Fitting an antibody to a heavy-metal-associated domain

The surface this antibody covers has at its centre a cysteine-bearing loop and the helix that follows it, with neighbouring loops and strands on either side. The target is a heavy-metal-associated domain-containing protein from Bacteroidota, possibly just one domain of it. All structures here, and all gains, losses and ties, are computed estimates rather than measurements.

The target sequence: MENKYKITGMSCGGCVSHVQKALSNVQGVSKVEVNLQDKSATIEMTKPIPLAVFKDALGNYGIENL

The starting antibody Fv: VH: QVQLQESGPGLVKPSETLSLTCTVSGGFDINYYYSWVRQPPGKGLEWIGYIFQASITDYNPSLKSRLTISVDMSKSQFSLTLSSATAADTAVYYCARLDFGPSDDLKVYWGQGTLVTVSS VL: DIVMTQSPLSLPVTPGEPASISCRSSQSLLTRNGGTFLAWYLQKPGQSPQLLIYLVSNRASGVPDRFSGSGSGTDFTLKISRVEAEDVGVYYCMQDVQIPYTFGQGTRLEIK

This is the structural model for those sequences.
Amino acid sequence: MENKYKITGMSCGGCVSHVQKALSNVQGVSKVEVNLQDKSATIEMTKPIPLAVFKDALGNYGIENL
Amino acid sequence: QVQLQESGPGLVKPSETLSLTCTVSGGFDINYYYSWVRQPPGKGLEWIGYIFQASITDYNPSLKSRLTISVDMSKSQFSLTLSSATAADTAVYYCARLDFGPSDDLKVYWGQGTLVTVSS
Amino acid sequence: DIVMTQSPLSLPVTPGEPASISCRSSQSLLTRNGGTFLAWYLQKPGQSPQLLIYLVSNRASGVPDRFSGSGSGTDFTLKISRVEAEDVGVYYCMQDVQIPYTFGQGTRLEIK
Repeated sequence: MENKYKITGMSCGGCVSHVQKALSNVQGVSKVEVNLQDKSATIEMTKPIPLAVFKDALGNYGIENL
Repeated sequence: QVQLQESGPGLVKPSETLSLTCTVSGGFDINYYYSWVRQPPGKGLEWIGYIFQASITDYNPSLKSRLTISVDMSKSQFSLTLSSATAADTAVYYCARLDFGPSDDLKVYWGQGTLVTVSS
Repeated sequence: DIVMTQSPLSLPVTPGEPASISCRSSQSLLTRNGGTFLAWYLQKPGQSPQLLIYLVSNRASGVPDRFSGSGSGTDFTLKISRVEAEDVGVYYCMQDVQIPYTFGQGTRLEIK
């Protein structure tokens, strides 16, 4: 299953790599694709994952449902 | 208010280890990028590397084999060591912190810089 | 390594007049994710660098609106619409697309 989320705080080059890694390390995530033009991440999941899990993984970056 | 200050010896002998510490006041949050940048006298800026979340590092490949960046959370400090120093390591060393957040604003805080001379 | 080449290297200006600094990268700074990670820094005499522009065109907090950034791919420009005496210093473009992050060689802006 696939969901798209709004991501904020990706203002430097290292940020994208970290966001992708942090989200990919969440159990049940199979793929992460970040789009900086619309400030989003598309996350493929093998099971439903609550937004709070992603918030915890991202630290100072923001994530919201679309 | 966040402030950064470099400290360490101004003179290092060739082949010895260059060590610097950056003290962060006004709050130490490991979820920012803590970076080192250097500037040889009269020359441009060279990126050294960063540490993020006290453990995730990226180093300039030209320095990587001699370089360690680390965090001491109890002292609100991050540090640089560069082994086997040569005259080419003579530079002003700056520490910096890159603050990002949900507002998409980017702020960069810089230390004042400290000159390290590698000379016999 | 991505080489960042600035021109001119020395830029004498009359106060109140515009200034323009070019930065060219040896590779595109557009990432697969659609972001272009090009920044501009100013180092005033005797000071640490300060961030002016990030992501090509975003002004950092506190940076006057007389500073603007533009460009894409490999060609980037910093413009100052009306130079003031406080703008004196060395301007660096920088990429943080891939390690090592690299700076241009610098453009020294001086009042003539």

Binder residues are marked HC for heavy chain or LC for light chain, and unmarked residues belong to the target. Numbering runs sequentially along each chain. Each mutant is made from and compared with the reference, the best design so far.

What does valine in place of HC Phe100 do? Predicted affinity increases, and this mutant becomes the reference. The ring in CDR-H3 lay against Asn60 and Tyr61, whereas valine sits against Cys15 and Tyr61. Although CDR-H1 gives up some contacts, a compact hydrophobic group seems to suit this spot.

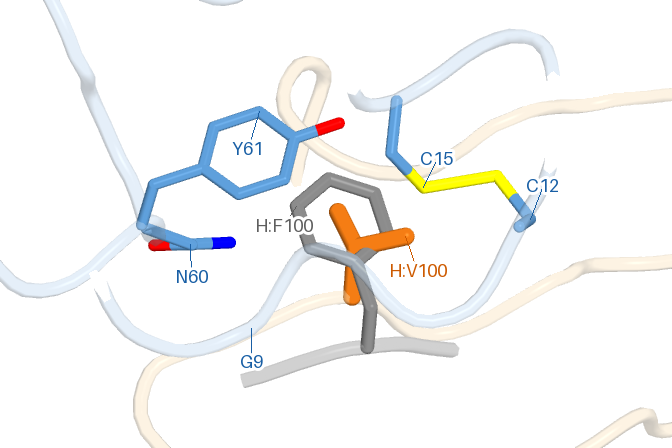
Valine in place of HC Phe100 near Cys15, Asn60 and Tyr61, with the old side chain gray, the new one orange and target residues blue. The close-ups each come from a single predicted structure, whose polar contacts are dashed; some don't hold up in repeat predictions, and the text doesn't count them.

How about arginine in place of HC Tyr32? The mutant ranks worse. Both side chains only graze Asn60, but HC Leu98 loses touch with Cys12, so the tyrosine may matter indirectly, by supporting nearby loops.

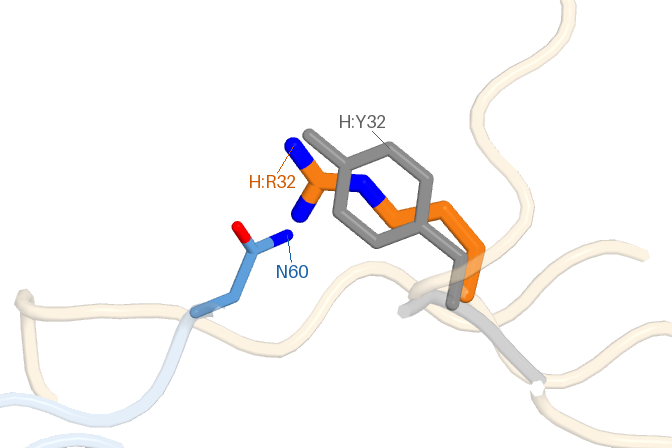
Arginine in place of HC Tyr32, near Asn60.

What happens with asparagine in place of HC Asp104? Predicted affinity decreases sharply. Asparagine keeps the hydrogen bonds to the Gly9 backbone and Ser11, but cannot make the salt bridge with Lys39. Since the shapes are so alike, the missing charge is the likely cause.

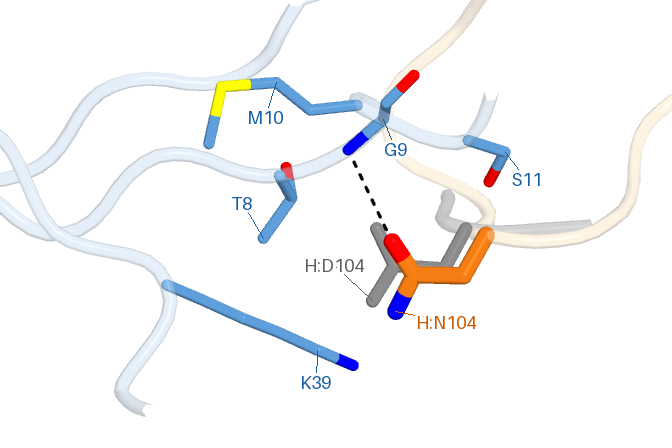
Asparagine in place of HC Asp104, with Gly9, Ser11 and Lys39.

And histidine in place of LC Tyr101? This one ranks better and is carried forward. The tyrosine in CDR-L3 just brushed Gly14, and histidine has no lasting target contact. HC Ile56 now meets His18, which may reflect a small shift in fit, but the contacts offer no direct explanation.

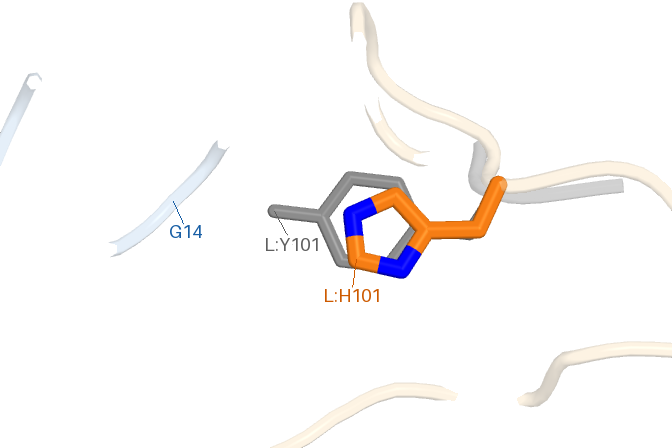
Histidine in place of LC Tyr101, near Gly14.

In this background, what comes of phenylalanine in place of HC Val100? It ranks far worse. The restored ring keeps Cys15 and Tyr61 and adds Asn60, while HC Ile56 leaves His18. Touching more of the target need not mean fitting better, and the bulk may nudge the antibody out of position.

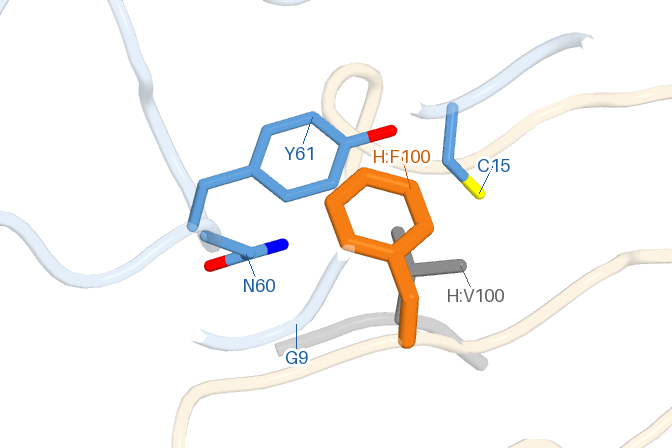
Phenylalanine in place of HC Val100, with Cys15, Asn60 and Tyr61.

What about tyrosine in place of LC Asp96? Predicted affinity decreases. Aspartate hydrogen-bonded to the backbone of Gly13, where the helix begins; tyrosine merely rests against Cys12 and Gly13. The start of a helix exposes backbone NH groups, which probably favor a carboxylate over a ring.

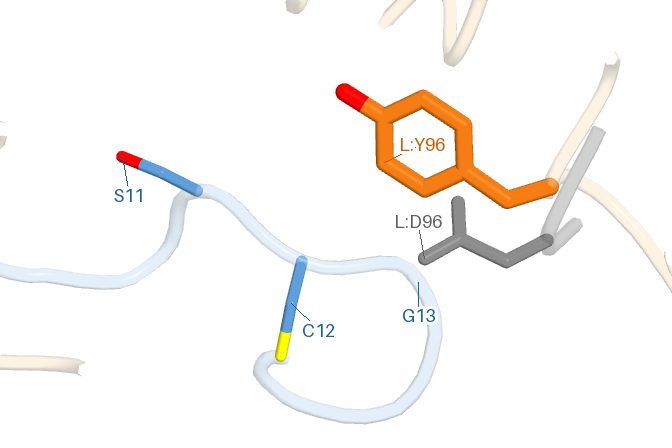
Tyrosine in place of LC Asp96, with Ser11, Cys12 and Gly13.

How does glycine fare in place of HC Asp104? The mutant ranks much worse. Its backbone still bonds to Ser11, but the Lys39 salt bridge, the Gly9 hydrogen bond and the contact with Thr8 all go. As with asparagine, the evidence points to the acidic side chain.

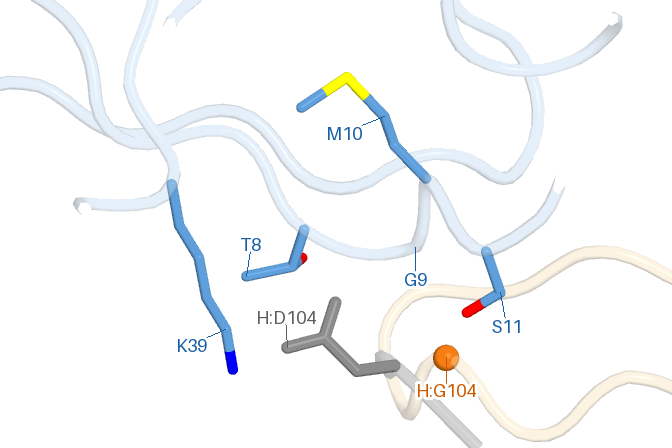
Glycine in place of HC Asp104, with Thr8, Gly9, Ser11 and Lys39.

What is the effect of methionine in place of HC Val100? Predicted affinity decreases steeply. Methionine touches Cys15 and Tyr61 just as valine does, so the partners do not explain it. Taken with phenylalanine, it suggests a site better suited to a short, branched side chain than a larger one.

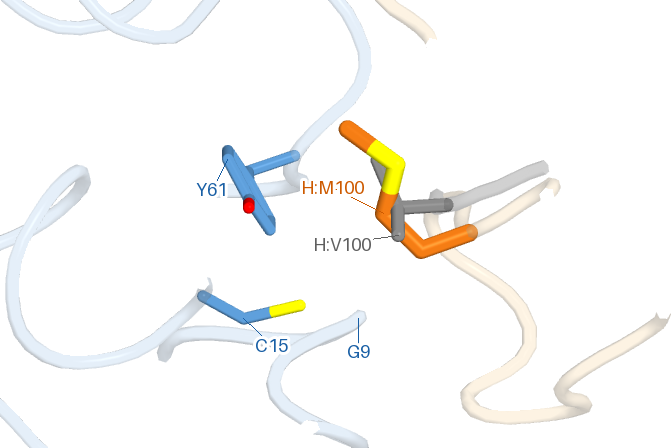
Methionine in place of HC Val100, with Gly9, Cys15 and Tyr61.

What follows from glutamate in place of HC Pro102? The design ranks worse. A backbone hydrogen bond to Thr8 gives way to one with the Asn60 backbone. Proline restricts backbone motion, and may hold CDR-H3 in a shape that faces Thr8.

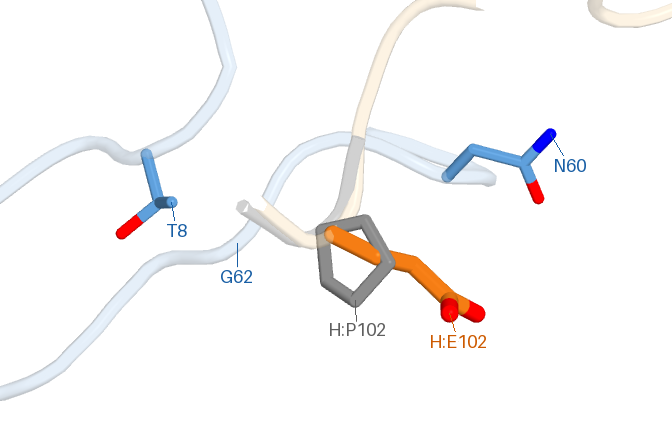
Glutamate in place of HC Pro102, with Thr8, Asn60 and Gly62.

Next door, what does valine do in place of HC Gly101? Predicted affinity decreases. Either residue only skims Gly9 and Asn60, but with valine HC Asp104 no longer nestles against Lys39. The loop may need a bend that glycine makes more easily.

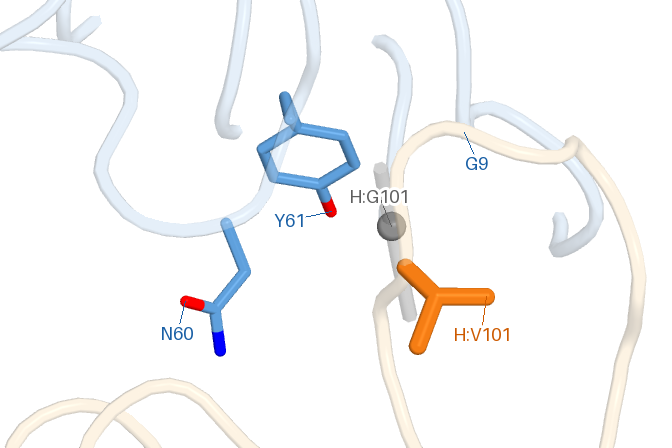
Valine in place of HC Gly101, near Gly9, Asn60 and Tyr61.

How about tyrosine in place of LC Leu55? The ranking is about the same, and the reference stays. Leucine in CDR-L2 leaned on Ser11, while tyrosine only brushes Leu36. That Ser11 contact appears to contribute little.

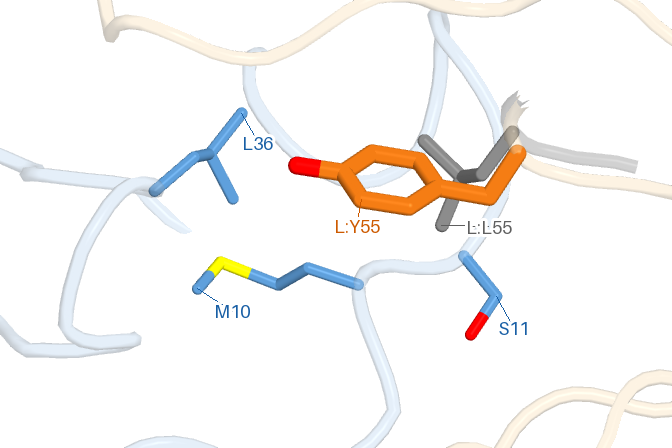
Tyrosine in place of LC Leu55, with Met10, Ser11 and Leu36.

What of glutamate in place of HC Ser103? It ranks worse. Neither residue does more than graze Gly9, though neighbouring HC Asp104 loses its backbone bond to Ser11. The cost may lie in loop shape, as the added charge finds no partner.

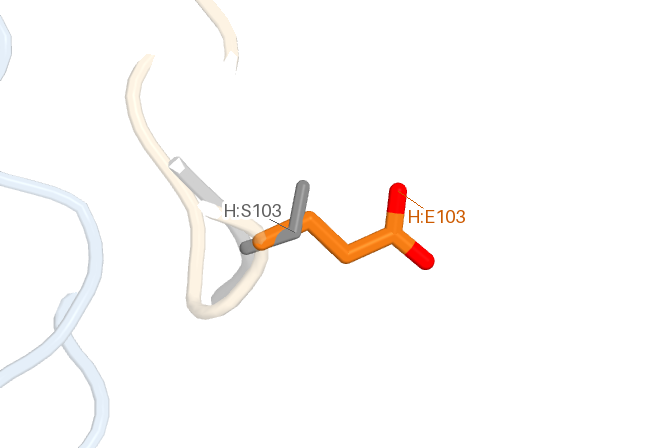
Glutamate in place of HC Ser103, with no target residue close enough to be drawn.

What happens with aspartate in place of HC Tyr33? Predicted affinity increases, making this the new reference. Tyrosine in CDR-H1 hydrogen-bonded to His18 and Tyr61; aspartate keeps only His18, bonding to it and lying against it. Meanwhile HC Phe52 reaches Tyr61, HC Gln53 bonds to the Ala57 backbone and HC Asn31 meets Gly59. The shorter side chain may let these loops settle closer, outweighing contacts lost by HC Ile56 and HC Asp104.

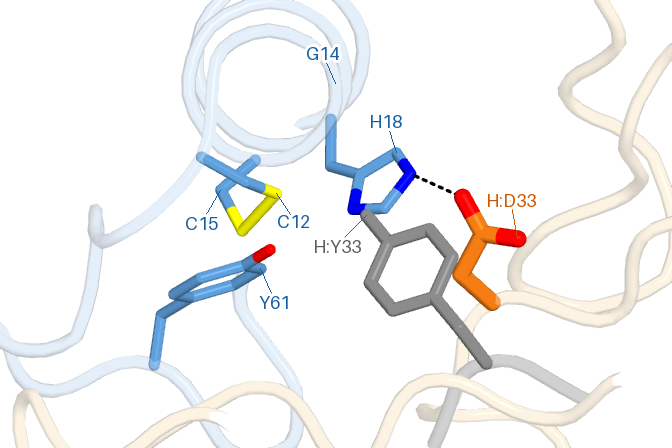
Aspartate in place of HC Tyr33, with Cys15, His18 and Tyr61.

And asparagine in place of LC Asp96? This mutant ranks worse. By now the aspartate bonds to the backbones of both Gly13 and Gly14. Asparagine holds Gly13 but loses Gly14 and the contact with Cys12. Like tyrosine, it lacks the negative charge that should suit the start of a helix.

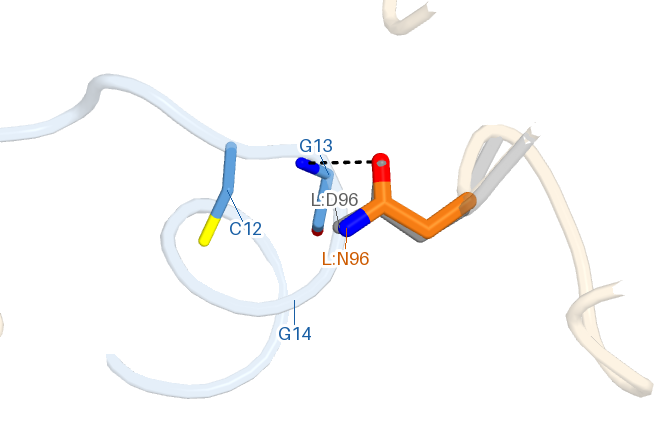
Asparagine in place of LC Asp96, with Cys12, Gly13 and Gly14.

What does threonine do in place of HC Asp33? Predicted affinity decreases by a large margin. Threonine still touches His18 and hydrogen-bonds to it, yet HC Val100 leaves Cys15 and HC Pro102 loses its backbone bond to Gly9. Smallness alone seems insufficient; aspartate's charge or geometry may be what suits the histidine.

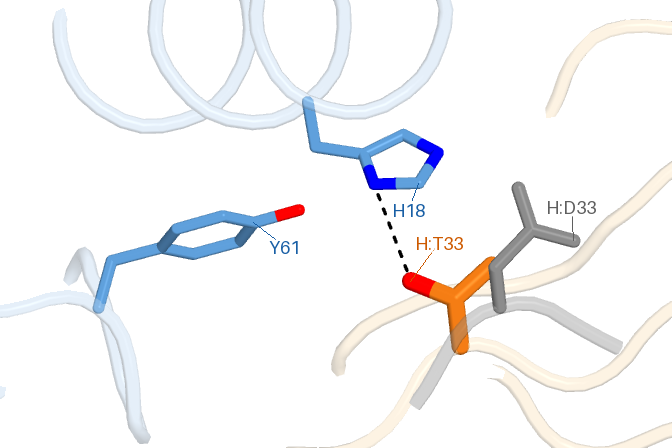
Threonine in place of HC Asp33, with His18 and Tyr61.

How does arginine fare in place of LC Phe37? It ranks far worse. The ring in CDR-L1 covered a largely nonpolar patch formed by Cys12, Gly13, Val16 and Leu36, where arginine offers only a hydrogen bond to the Gly13 backbone. CDR-H3 also loses its bonds to Thr8 and Gly9, suggesting that the ring steadies the wider interface.

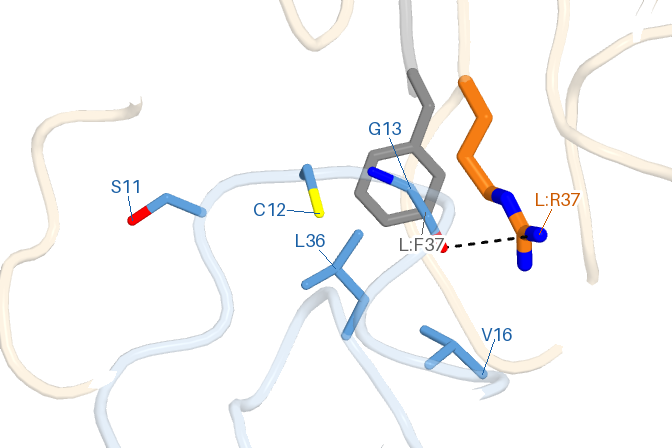
Arginine in place of LC Phe37, with Cys12, Gly13, Val16 and Leu36.

What about valine in place of HC Gln53? There is a large decrease in predicted affinity. Glutamine in CDR-H2 reached the Ala57 backbone with a hydrogen bond, which the short, nonpolar valine side chain cannot make. Contacts with Lys21, Cys15 and Gly9 slip elsewhere too, so this bond may anchor one edge of the site.

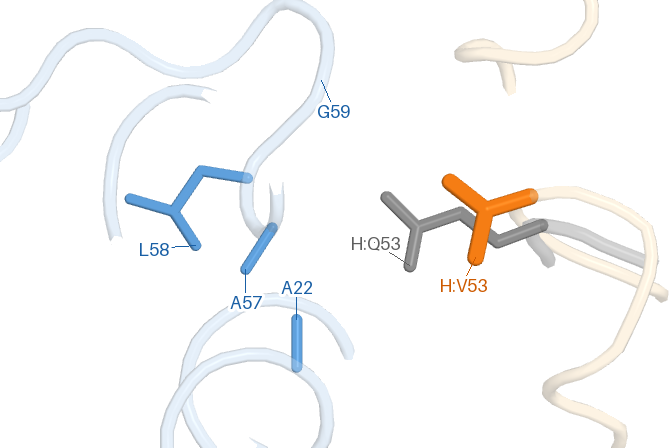
Valine in place of HC Gln53, near Ala22, Ala57, Leu58 and Gly59.

What comes of leucine in place of LC Phe37? The mutant ranks worse. Leucine keeps Cys12, Gly13 and Leu36 but misses Val16, and LC Asp96 loses touch with Cys12. The penalty is milder than with arginine, consistent with a patch that prefers a hydrophobic group and is best filled by the broad ring.

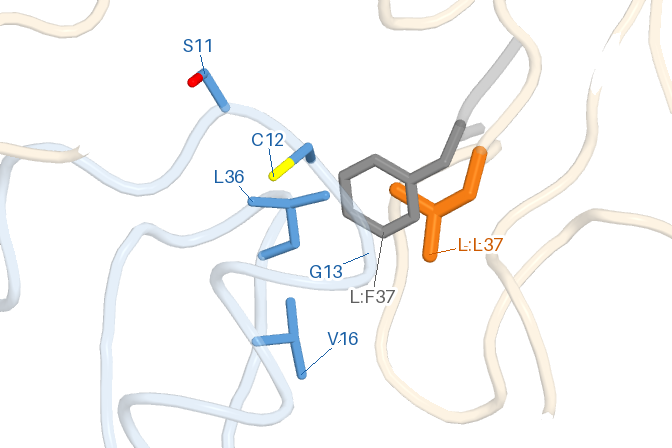
Leucine in place of LC Phe37, with Cys12, Gly13, Val16 and Leu36.

The best design overall carries valine in place of HC Phe100, histidine in place of LC Tyr101 and aspartate in place of HC Tyr33. It ranks far better than the start, and its interface is predicted with confidence.

Its sequence: VH: QVQLQESGPGLVKPSETLSLTCTVSGGFDINYDYSWVRQPPGKGLEWIGYIFQASITDYNPSLKSRLTISVDMSKSQFSLTLSSATAADTAVYYCARLDVGPSDDLKVYWGQGTLVTVSS VL: DIVMTQSPLSLPVTPGEPASISCRSSQSLLTRNGGTFLAWYLQKPGQSPQLLIYLVSNRASGVPDRFSGSGSGTDFTLKISRVEAEDVGVYYCMQDVQIPHTFGQGTRLEIK

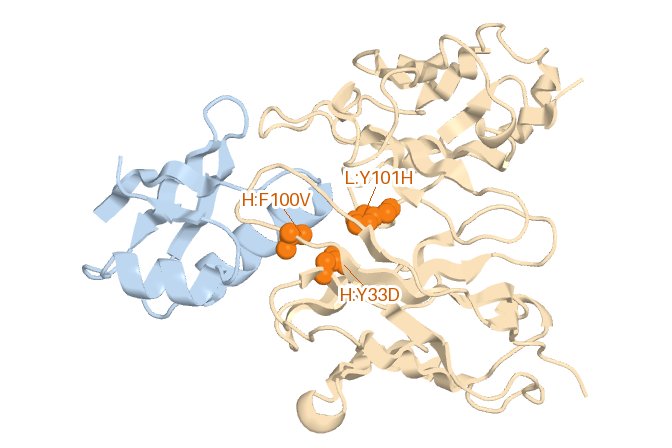
The final complex, with the target pale blue, the binder pale orange and the side chains that differ from the start as orange spheres.

For this target, the predictions favor aspartates at HC 104 facing Lys39, at LC 96 facing the Gly13 and Gly14 backbone, and at HC 33 facing His18. They favor a compact valine at HC 100 against Cys15 and Tyr61, a phenylalanine at LC 37 spanning Val16 and Leu36, and a glutamine at HC 53 long enough to bond with the Ala57 backbone. Histidine is preferred to tyrosine at LC 101 for unclear reasons, while LC 55 accepts leucine or tyrosine.

They argue against neutralizing those aspartates, enlarging HC 100, or putting a charged or smaller side chain at LC 37. They also discourage the replacements tried at HC Tyr32 and in the HC Gly101, Pro102 and Ser103 stretch, where side chains have little direct hold on the target but may set the shape of the loops.